The starting design is a 64-residue minibinder directed at a CheW-like domain-containing protein from Scleroderma citrinum Foug A.

Target sequence: MLPYAFEAPIFSAIFPKDDHVVTVNGRGQLIVIKRIPDIMPPIFRFQGIGPIGIERFEISIVIDGKRLNVIARGDEVVAIPGLPPQPFHIPYHKERKAYSIEEPSFRPISLWGVKHGEIFIETNPGVIFPPEQLFRLGGHEN

Starting binder sequence: MSEAEEEIEELIREFRALLKELREEARRNGSSPGFRAYVRNKISQFYFRLSELLDRQEEEERRQ

The two are predicted to dock like this:
């Protein structure tokens, strides 16, 4: 169970090791790149919202002294100055030992998915979650 | 070697040197919450800059 507020790196679950990190590129888009082995991964803040146990969080990252909110904009996930926070539902998937990062939605699940090293908003009917739609949060998988 | 590739190698070299200094500082004086926040910010800056250089490297290769 995730703490109500915490900080962690985000790793793509496509790879079994925590060696592919989520970061923000120069256009403000969230992407996945291979980490440099002796350098700590980037750290995101997860701020719980609503009742404890709902697993809803606002996500942010500090770049150049500015806290940027991570939000879904169209089919991209971005961290750009001046954008208001967005809640994400972050449920744990026991069979995959990883999390999905989902827009709170009422239809086919809308969630983060990795395609060609970029993170997009994709849909999932909610039965099987491929590794491309799953993430590990450092220090919170065991 | 392209100009972007040289900048990437220099960025990594400089950041490794910075981390070595920060590890020594932590060993001597401990790791306060403010120090850890400073280190986290430096790591975010590094990856942000690295991603910019990787994009530039790709663009340089496309113009070949």
């Amino acid at each position: 169970m995730l703490p109500y507020a915490f900080e962690a790196p985000i790793f793509s679950a496509i790879f079994p090791k925590d060696d592919h990190v989520v970061t923000v590129n120069g256009r403000g888009q969230l992407i996945v790149i291979k980490r440099i082995p002796d350098i700590m991964p980037p750290i995101f803040r997860f701020q719980g919202i609503g009742p404890i146990g709902i697993e809803r969080f606002e996500i942010s990252i500090v770049i150049d002294g500015k806290r940027l909110n991570v939000i879904a904009r169209g089919d991209e996930v971005v961290a750009i100055p001046g954008l208001p926070p967005q809640p994400f539902h972050i449920p744990y998937h026991k069979e995959r030992k990883a999390y999905s990062i989902e827009e709170p939605s009422f239809r086919p699940i809308s969630l983060w998915g990795v395609k060609h090293g970029e993170i997009f908003i994709e849909t999932n009917p909610g039965v099987i979650f491929p590794p491309e739609q799953l993430f590990r949060l450092g220090g919170h998988e065991n | 070697m392209s100009e972007a590739e040289e900048e990437i190698e220099e960025l990594i070299r400089e950041f490794r040197a910075l981390l070595k200094e920060l590890r020594e500082e932590a060993r001597r004086n401990g790791s306060s919450p403010g120090f850890r926040a400073y280190v986290r910010n430096k790591i975010s800056q590094f990856y942000f800059r690295l991603s910019e250089l990787l994009d530039r490297q790709e663009e340089e290769e496309r113009r070949q």

The binder's second helix makes most of the contacts, lying against the target's strands and loops, while its first helix reaches target Asp38 and Ile39. All structures and binding changes here are computed, and none is confirmed by measurement. Each variant makes replacements in the incumbent, the best binder so far, and is compared with it.

## Variant 1: S44T

Binder Ser44 hydrogen-bonds to the backbone of target Val62. With threonine there, the variant is predicted to underperform the incumbent. No reliable bound structure emerges. Threonine keeps the hydroxyl, so its extra methyl group may crowd a tight site.

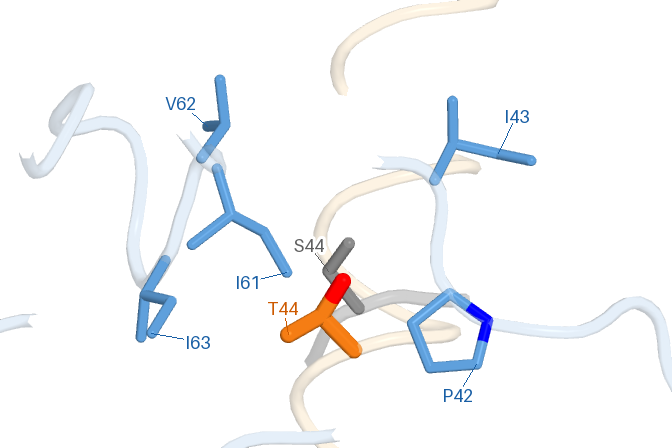
S44T near target Ile61, Val62 and Ile63, with the old side chain gray, the new one orange and target residues blue. Only one of the repeated predictions is pictured each time, with dashes for its possible hydrogen bonds; the text follows the consensus of the predictions, so the two can differ.

## Variant 2: Q45E+E52D

Binder Gln45 touches and hydrogen-bonds to target Asp64, and binder Glu52 rests against target Gly26. We would expect binding on par with the incumbent's, which stays. Glu45 puts a negative charge beside Asp64, while Asp52 hydrogen-bonds to the Gly26 backbone. The effects may cancel, or both may be small.

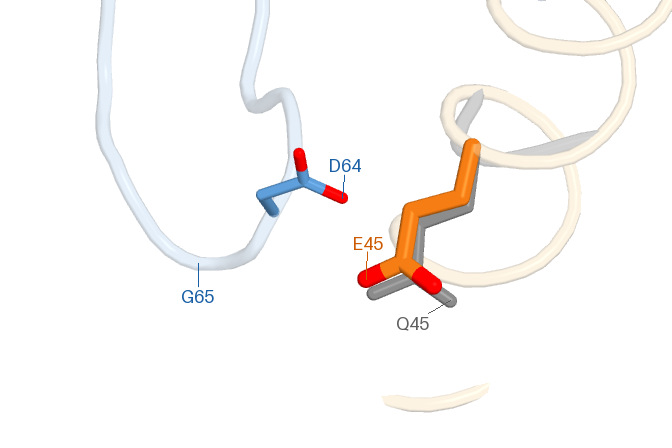
Q45E beside target Asp64 and Gly65.

## Variant 3: R16L+F46Q

Binder Arg16 forms a salt bridge with target Asp38, and binder Phe46 lies against target Ile36 and Ile39. The pair is predicted to reduce binding, and its placement is uncertain. Losing the positive charge or the greasy ring could be responsible.

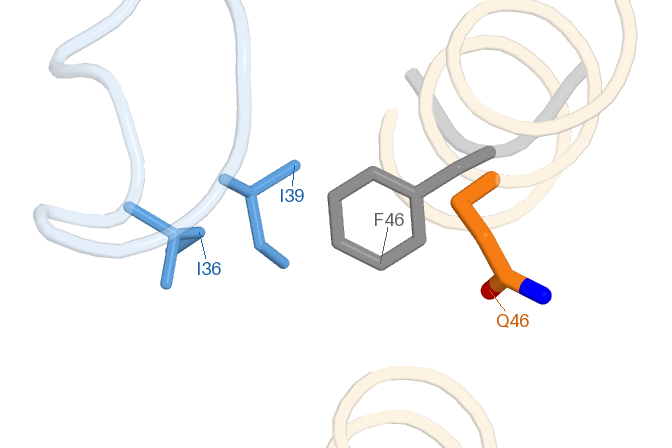
F46Q, laid onto the incumbent's pose, with target Ile36 and Ile39.

## Variant 4: Y47Q

Binder Tyr47 nestles among target Val21, Ile33, Arg35, Ile39, Pro41 and Pro42, and hydrogen-bonds to the target's Ile36 backbone. With glutamine, the binder is expected to bind less tightly. The model finds no convincing fit, probably because a slim polar chain fills this largely hydrophobic pocket poorly.

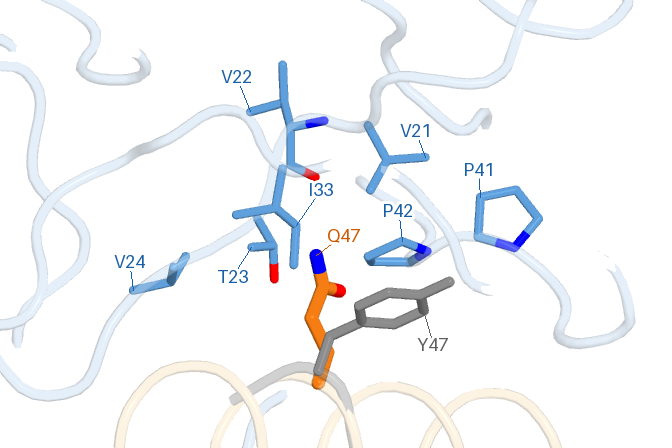
Y47Q, laid onto the incumbent's pose, among target Val21, Ile33, Pro41 and Pro42.

## Variant 5: R23K

Binder Arg23, in the first helix, has no lasting contact with the target. The lysine variant is predicted to match the incumbent and is not kept. Lysine makes no steady contact either, which likely explains the tolerance. Binder Arg16 and Tyr47 lose packing against target Asp38 and Arg35, respectively, at no evident cost.

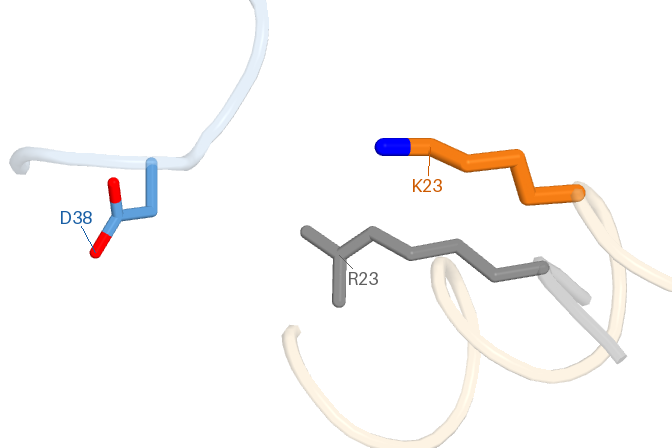
R23K, shown with target Asp38.

## Variant 6: S51H

Binder Ser51 hydrogen-bonds to the backbone of target Val24 and touches target Asn25. For histidine, we would expect weaker binding than the incumbent's. The complex is poorly defined, perhaps because a ring is too bulky so close to the strand.

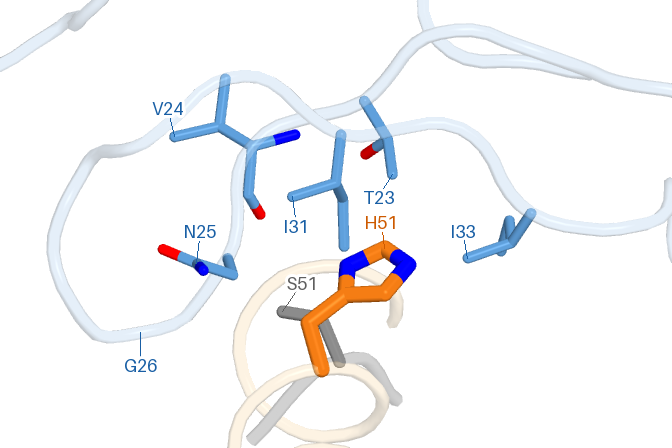
S51H near target Val24, Asn25 and Gly26.

## Variant 7: S44Y

Tyrosine replaces binder Ser44, the partner of the target's Val62 backbone. The prediction is reduced binding, with no dependable pose. As with threonine, lack of room is the likely cause.

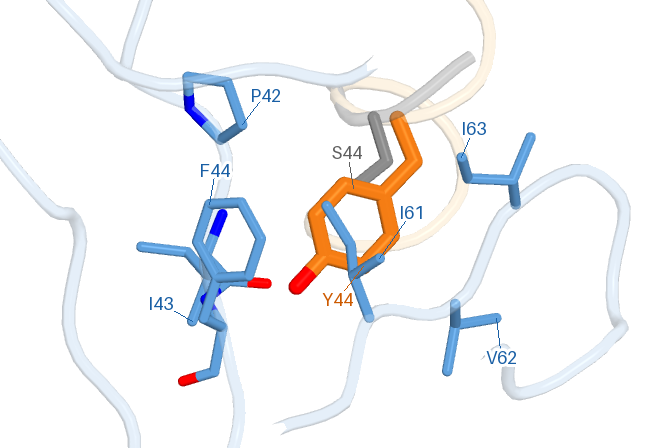
S44Y, laid onto the incumbent's pose, near target Pro42, Ile61 and Ile63.

## Variant 8: N41W

Binder Asn41 only grazes the target from Val62 to Gly65. With tryptophan, the binder is expected to hold less tightly. It cannot be placed with confidence, suggesting that this light contact leaves no cavity for a large ring.

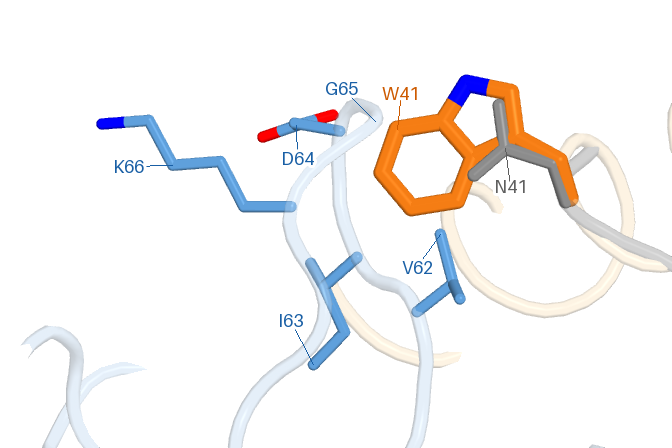
N41W, laid onto the incumbent's pose, beside target Val62 through Lys66.

## Variant 9: F48A

Binder Phe48 covers target Val24, Asn25, Gly26 and Ile63. The alanine variant is predicted to fall behind the incumbent. Its position on the target is unresolved, and a lone methyl group probably supplies too little hydrophobic surface.

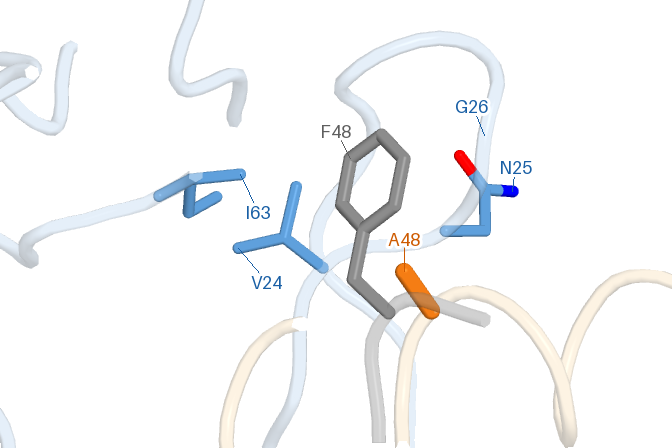
F48A facing target Val24, Asn25, Gly26 and Ile63.

## Variant 10: Y47H

Histidine replaces binder Tyr47 in the pocket by target Ile33 and Pro41. We would expect weaker binding, and no trustworthy complex results. Histidine is aromatic, but its smaller, more polar ring probably cannot reproduce tyrosine's packing and reach.

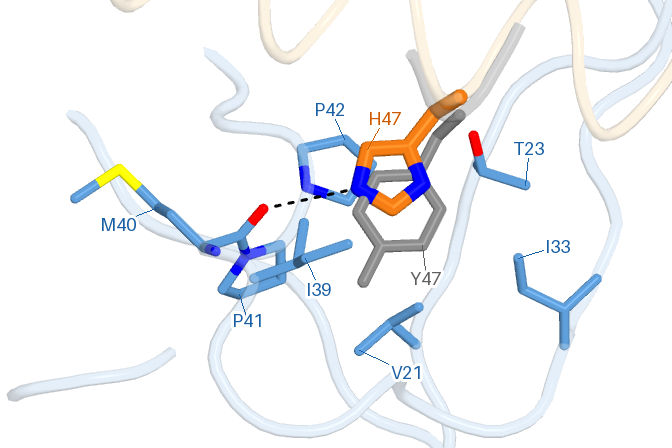
Y47H among target Val21, Ile33, Pro41 and Pro42.

## Variant 11: F46L+L50M

Binder Phe46 and Leu50 both lean on target Ile36, and Phe46 also meets target Ile39. The predicted effect is reduced binding, without a settled pose. Both newcomers are hydrophobic, so shape may matter, though neither can be blamed individually.

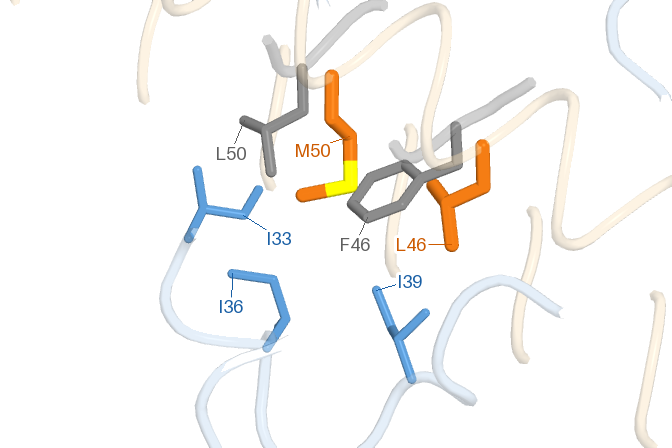
F46L+L50M, laid onto the incumbent's pose, with target Ile33, Ile36 and Ile39.

## Variant 12: F15M

Binder Phe15 presses against target Ile39. With methionine, the binder is expected to bind more tightly, and this variant becomes the incumbent. Met15 keeps the Ile39 contact, while binder Tyr47 loses its packing there. A flexible chain may fit better, but the contacts do not explain the gain.

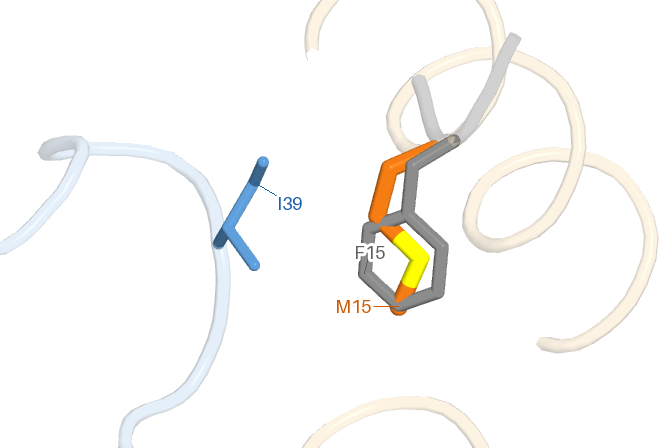
F15M against target Ile39.

## Variant 13: N41S+F48V

In the new incumbent, binder Asn41 touches target Val62 and hydrogen-bonds to the backbone of target Asp64 and Gly65. Binder Phe48 meets target Asn25, Gly26 and Ile63. The variant is predicted to outperform the incumbent, and both replacements carry forward.

Ser41 retains the hydrogen bonds, Val48 retains Ile63, and binder Ser44 now touches Ile63 too. Smaller side chains may let the helix sit closer, with valine keeping hydrophobic bulk that alanine lacks. The individual contributions are unknown.

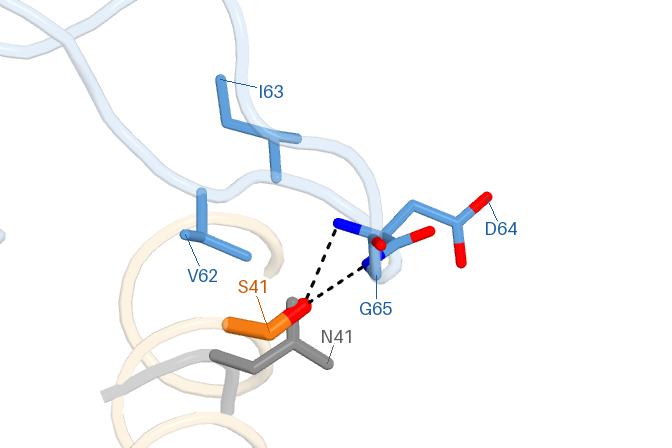
N41S beside target Val62, Ile63, Asp64 and Gly65.

## Variant 14: I12M+F46P

Binder Ile12 and Phe46 both contact target Ile36, with Phe46 also reaching target Ile39. We would expect far weaker binding than the incumbent's. No credible complex forms in the model. Proline tends to break helices and is the likelier culprit, although it is not tested alone.

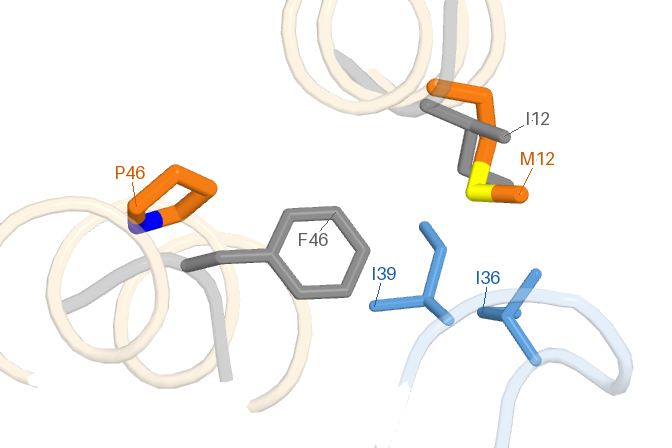
I12M+F46P, laid onto the incumbent's pose, with target Ile36 and Ile39.

## Variant 15: R40Y

Binder Arg40 forms a salt bridge with target Glu7 and touches target Ile43. Tyrosine is predicted to enhance binding, so it joins the incumbent. Tyr40 lies against target Met40 and Ile43, and covering this hydrophobic patch seems worth more than the salt bridge. Binder Ser41 also gains contact with target Val62, and binder Gln45 bonds to the target's Asp64 backbone.

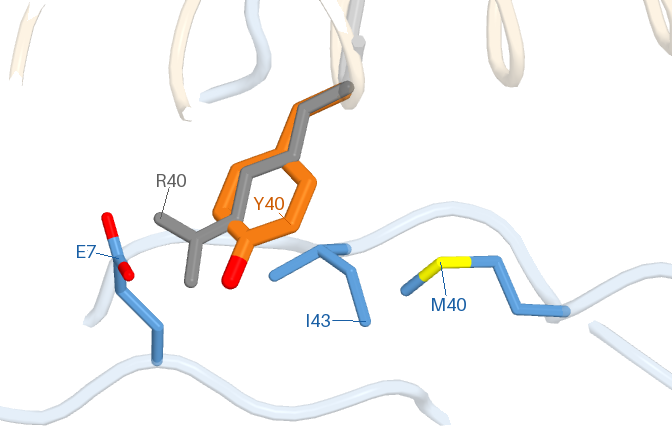
R40Y with target Glu7, Met40 and Ile43.

## Variant 16: S44A+Q45G+E52D

Binder Ser44 touches target Ile61 and Ile63 and bonds to the Val62 backbone. Binder Gln45 touches target Asp64 and bonds to its backbone, while binder Glu52 meets target Gly26. With these replacements, the binder is expected to bind more tightly, and all are kept.

Ala44 preserves the isoleucine contacts without a hydroxyl, Gly45 scarcely reaches the target, and Asp52 hydrogen-bonds to the Gly26 backbone. Binder Val48 packs against target Val24 and Ile63, and binder Arg49 gains a salt bridge with Asp64. Less bulk may allow a closer approach, but no single replacement can take the credit.

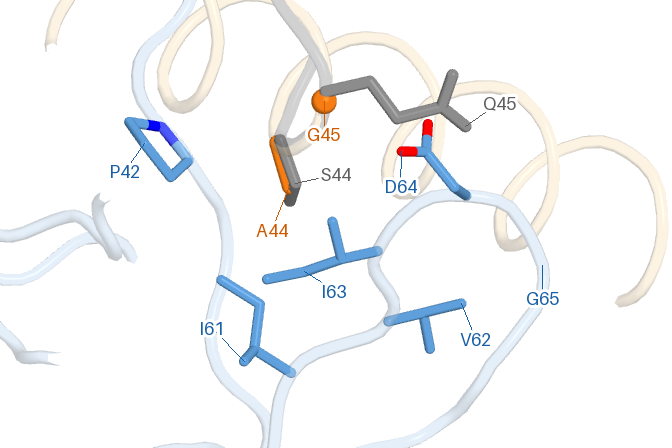
S44A and Q45G near target Ile61, Val62, Ile63 and Asp64.

## Variant 17: I12K+F46Y+Y47W

Binder Ile12 contacts target Ile36, and binder Phe46 contacts target Ile36 and Ile39. Binder Tyr47 fills its pocket, now including target Thr23, and bonds to the backbone of both isoleucines. The variant is predicted to underperform the incumbent.

Lys12 still touches Ile36, but Tyr46 has no stable contact. Trp47 loses Thr23 and bonds to the target's Met40 backbone instead. Binder Leu19 and Ser41 gain contacts, yet the salt bridges from binder Arg16 and Arg49 disappear, suggesting an unfavorable shift across the interface.

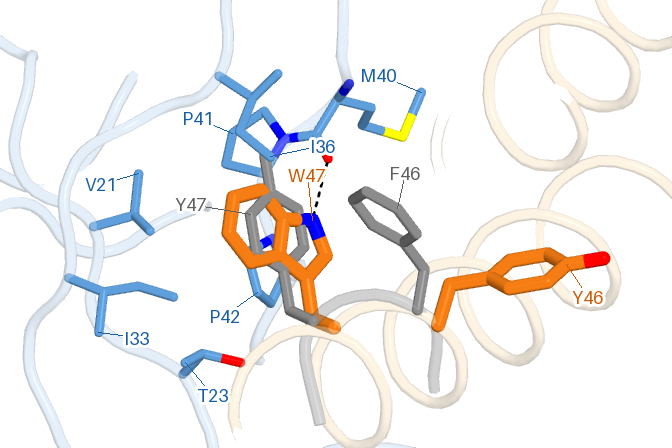
F46Y and Y47W near target Ile33, Ile36, Met40 and Pro41.

## Variant 18: I43M+Y47W

Binder Ile43 rests on target Met40, and binder Tyr47 bonds to the backbone of target Ile36 and Ile39. We would expect weaker binding than the incumbent's. Met43 keeps its contact, while Trp47 again switches to the Met40 backbone. Binder Ser41 gains a backbone bond to target Asp64, but binder Arg49 loses its salt bridge and binder Leu50 leaves target Ile33. The larger ring may displace the helix.

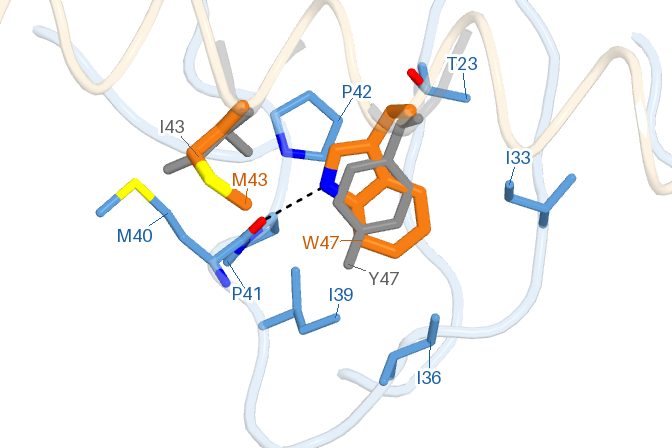
I43M+Y47W near target Ile36, Ile39, Met40 and Pro41.

## Variant 19: Y47W

Tryptophan alone replaces binder Tyr47, with its pocket packing and backbone hydrogen bonds. It is predicted to reduce binding sharply, leaving no reliable pose. With glutamine and histidine also faring poorly, the pocket appears to suit tyrosine's particular shape and hydroxyl. The contacts do not explain why tryptophan costs less in combination.

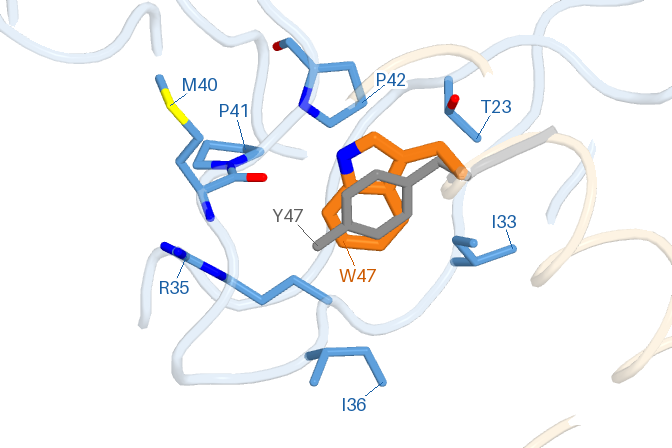
Y47W, laid onto the incumbent's pose, among target Thr23, Ile33, Met40 and Pro41.

## The resulting design

The best design is variant 16, which carries F15M+R40Y+N41S+S44A+Q45G+F48V+E52D. It is predicted to bind far better than the start, with a confidently modelled interface.

Final binder sequence: MSEAEEEIEELIREMRALLKELREEARRNGSSPGFRAYVYSKIAGFYVRLSDLLDRQEEEERRQ

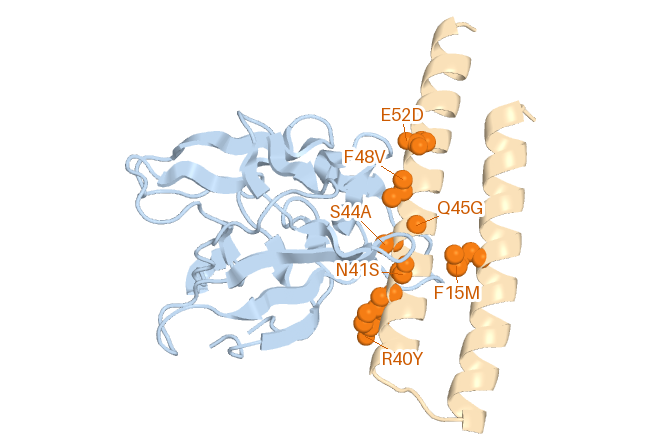
The whole final complex, with the target pale blue, the binder pale orange and side chains that differ from the start as orange spheres.

## What the target wants

The predictions favor an interface centered on binder Tyr47, packed among target Val21, Thr23, Ile33, Pro41 and Pro42 and hydrogen-bonded to the loop backbone. Around it, binder Ile12, Met15, Leu19, Phe46 and Leu50 cover target Ile36 and Ile39 with hydrophobic side chains. At binder position 40, a tyrosine against target Met40 and Ile43 is preferred to a salt-bridging arginine.

Along target Ile61 to Gly65, the favored binder residues are compact: Ser41, Ala44, Gly45 and the hydrophobic Val48, although each arrives in a combination. Polar contacts complete the modelled interface, with binder Arg16 and Arg49 pairing with target Asp38 and Asp64, and binder Asp52 bonding to the target's Gly26 backbone.

The predictions argue against replacing binder Tyr47, adding bulk at positions 41, 44 or 51, and trimming position 48 to alanine. Phe46 also looks best left alone, especially where proline is concerned, though every variant that replaces it contains another change.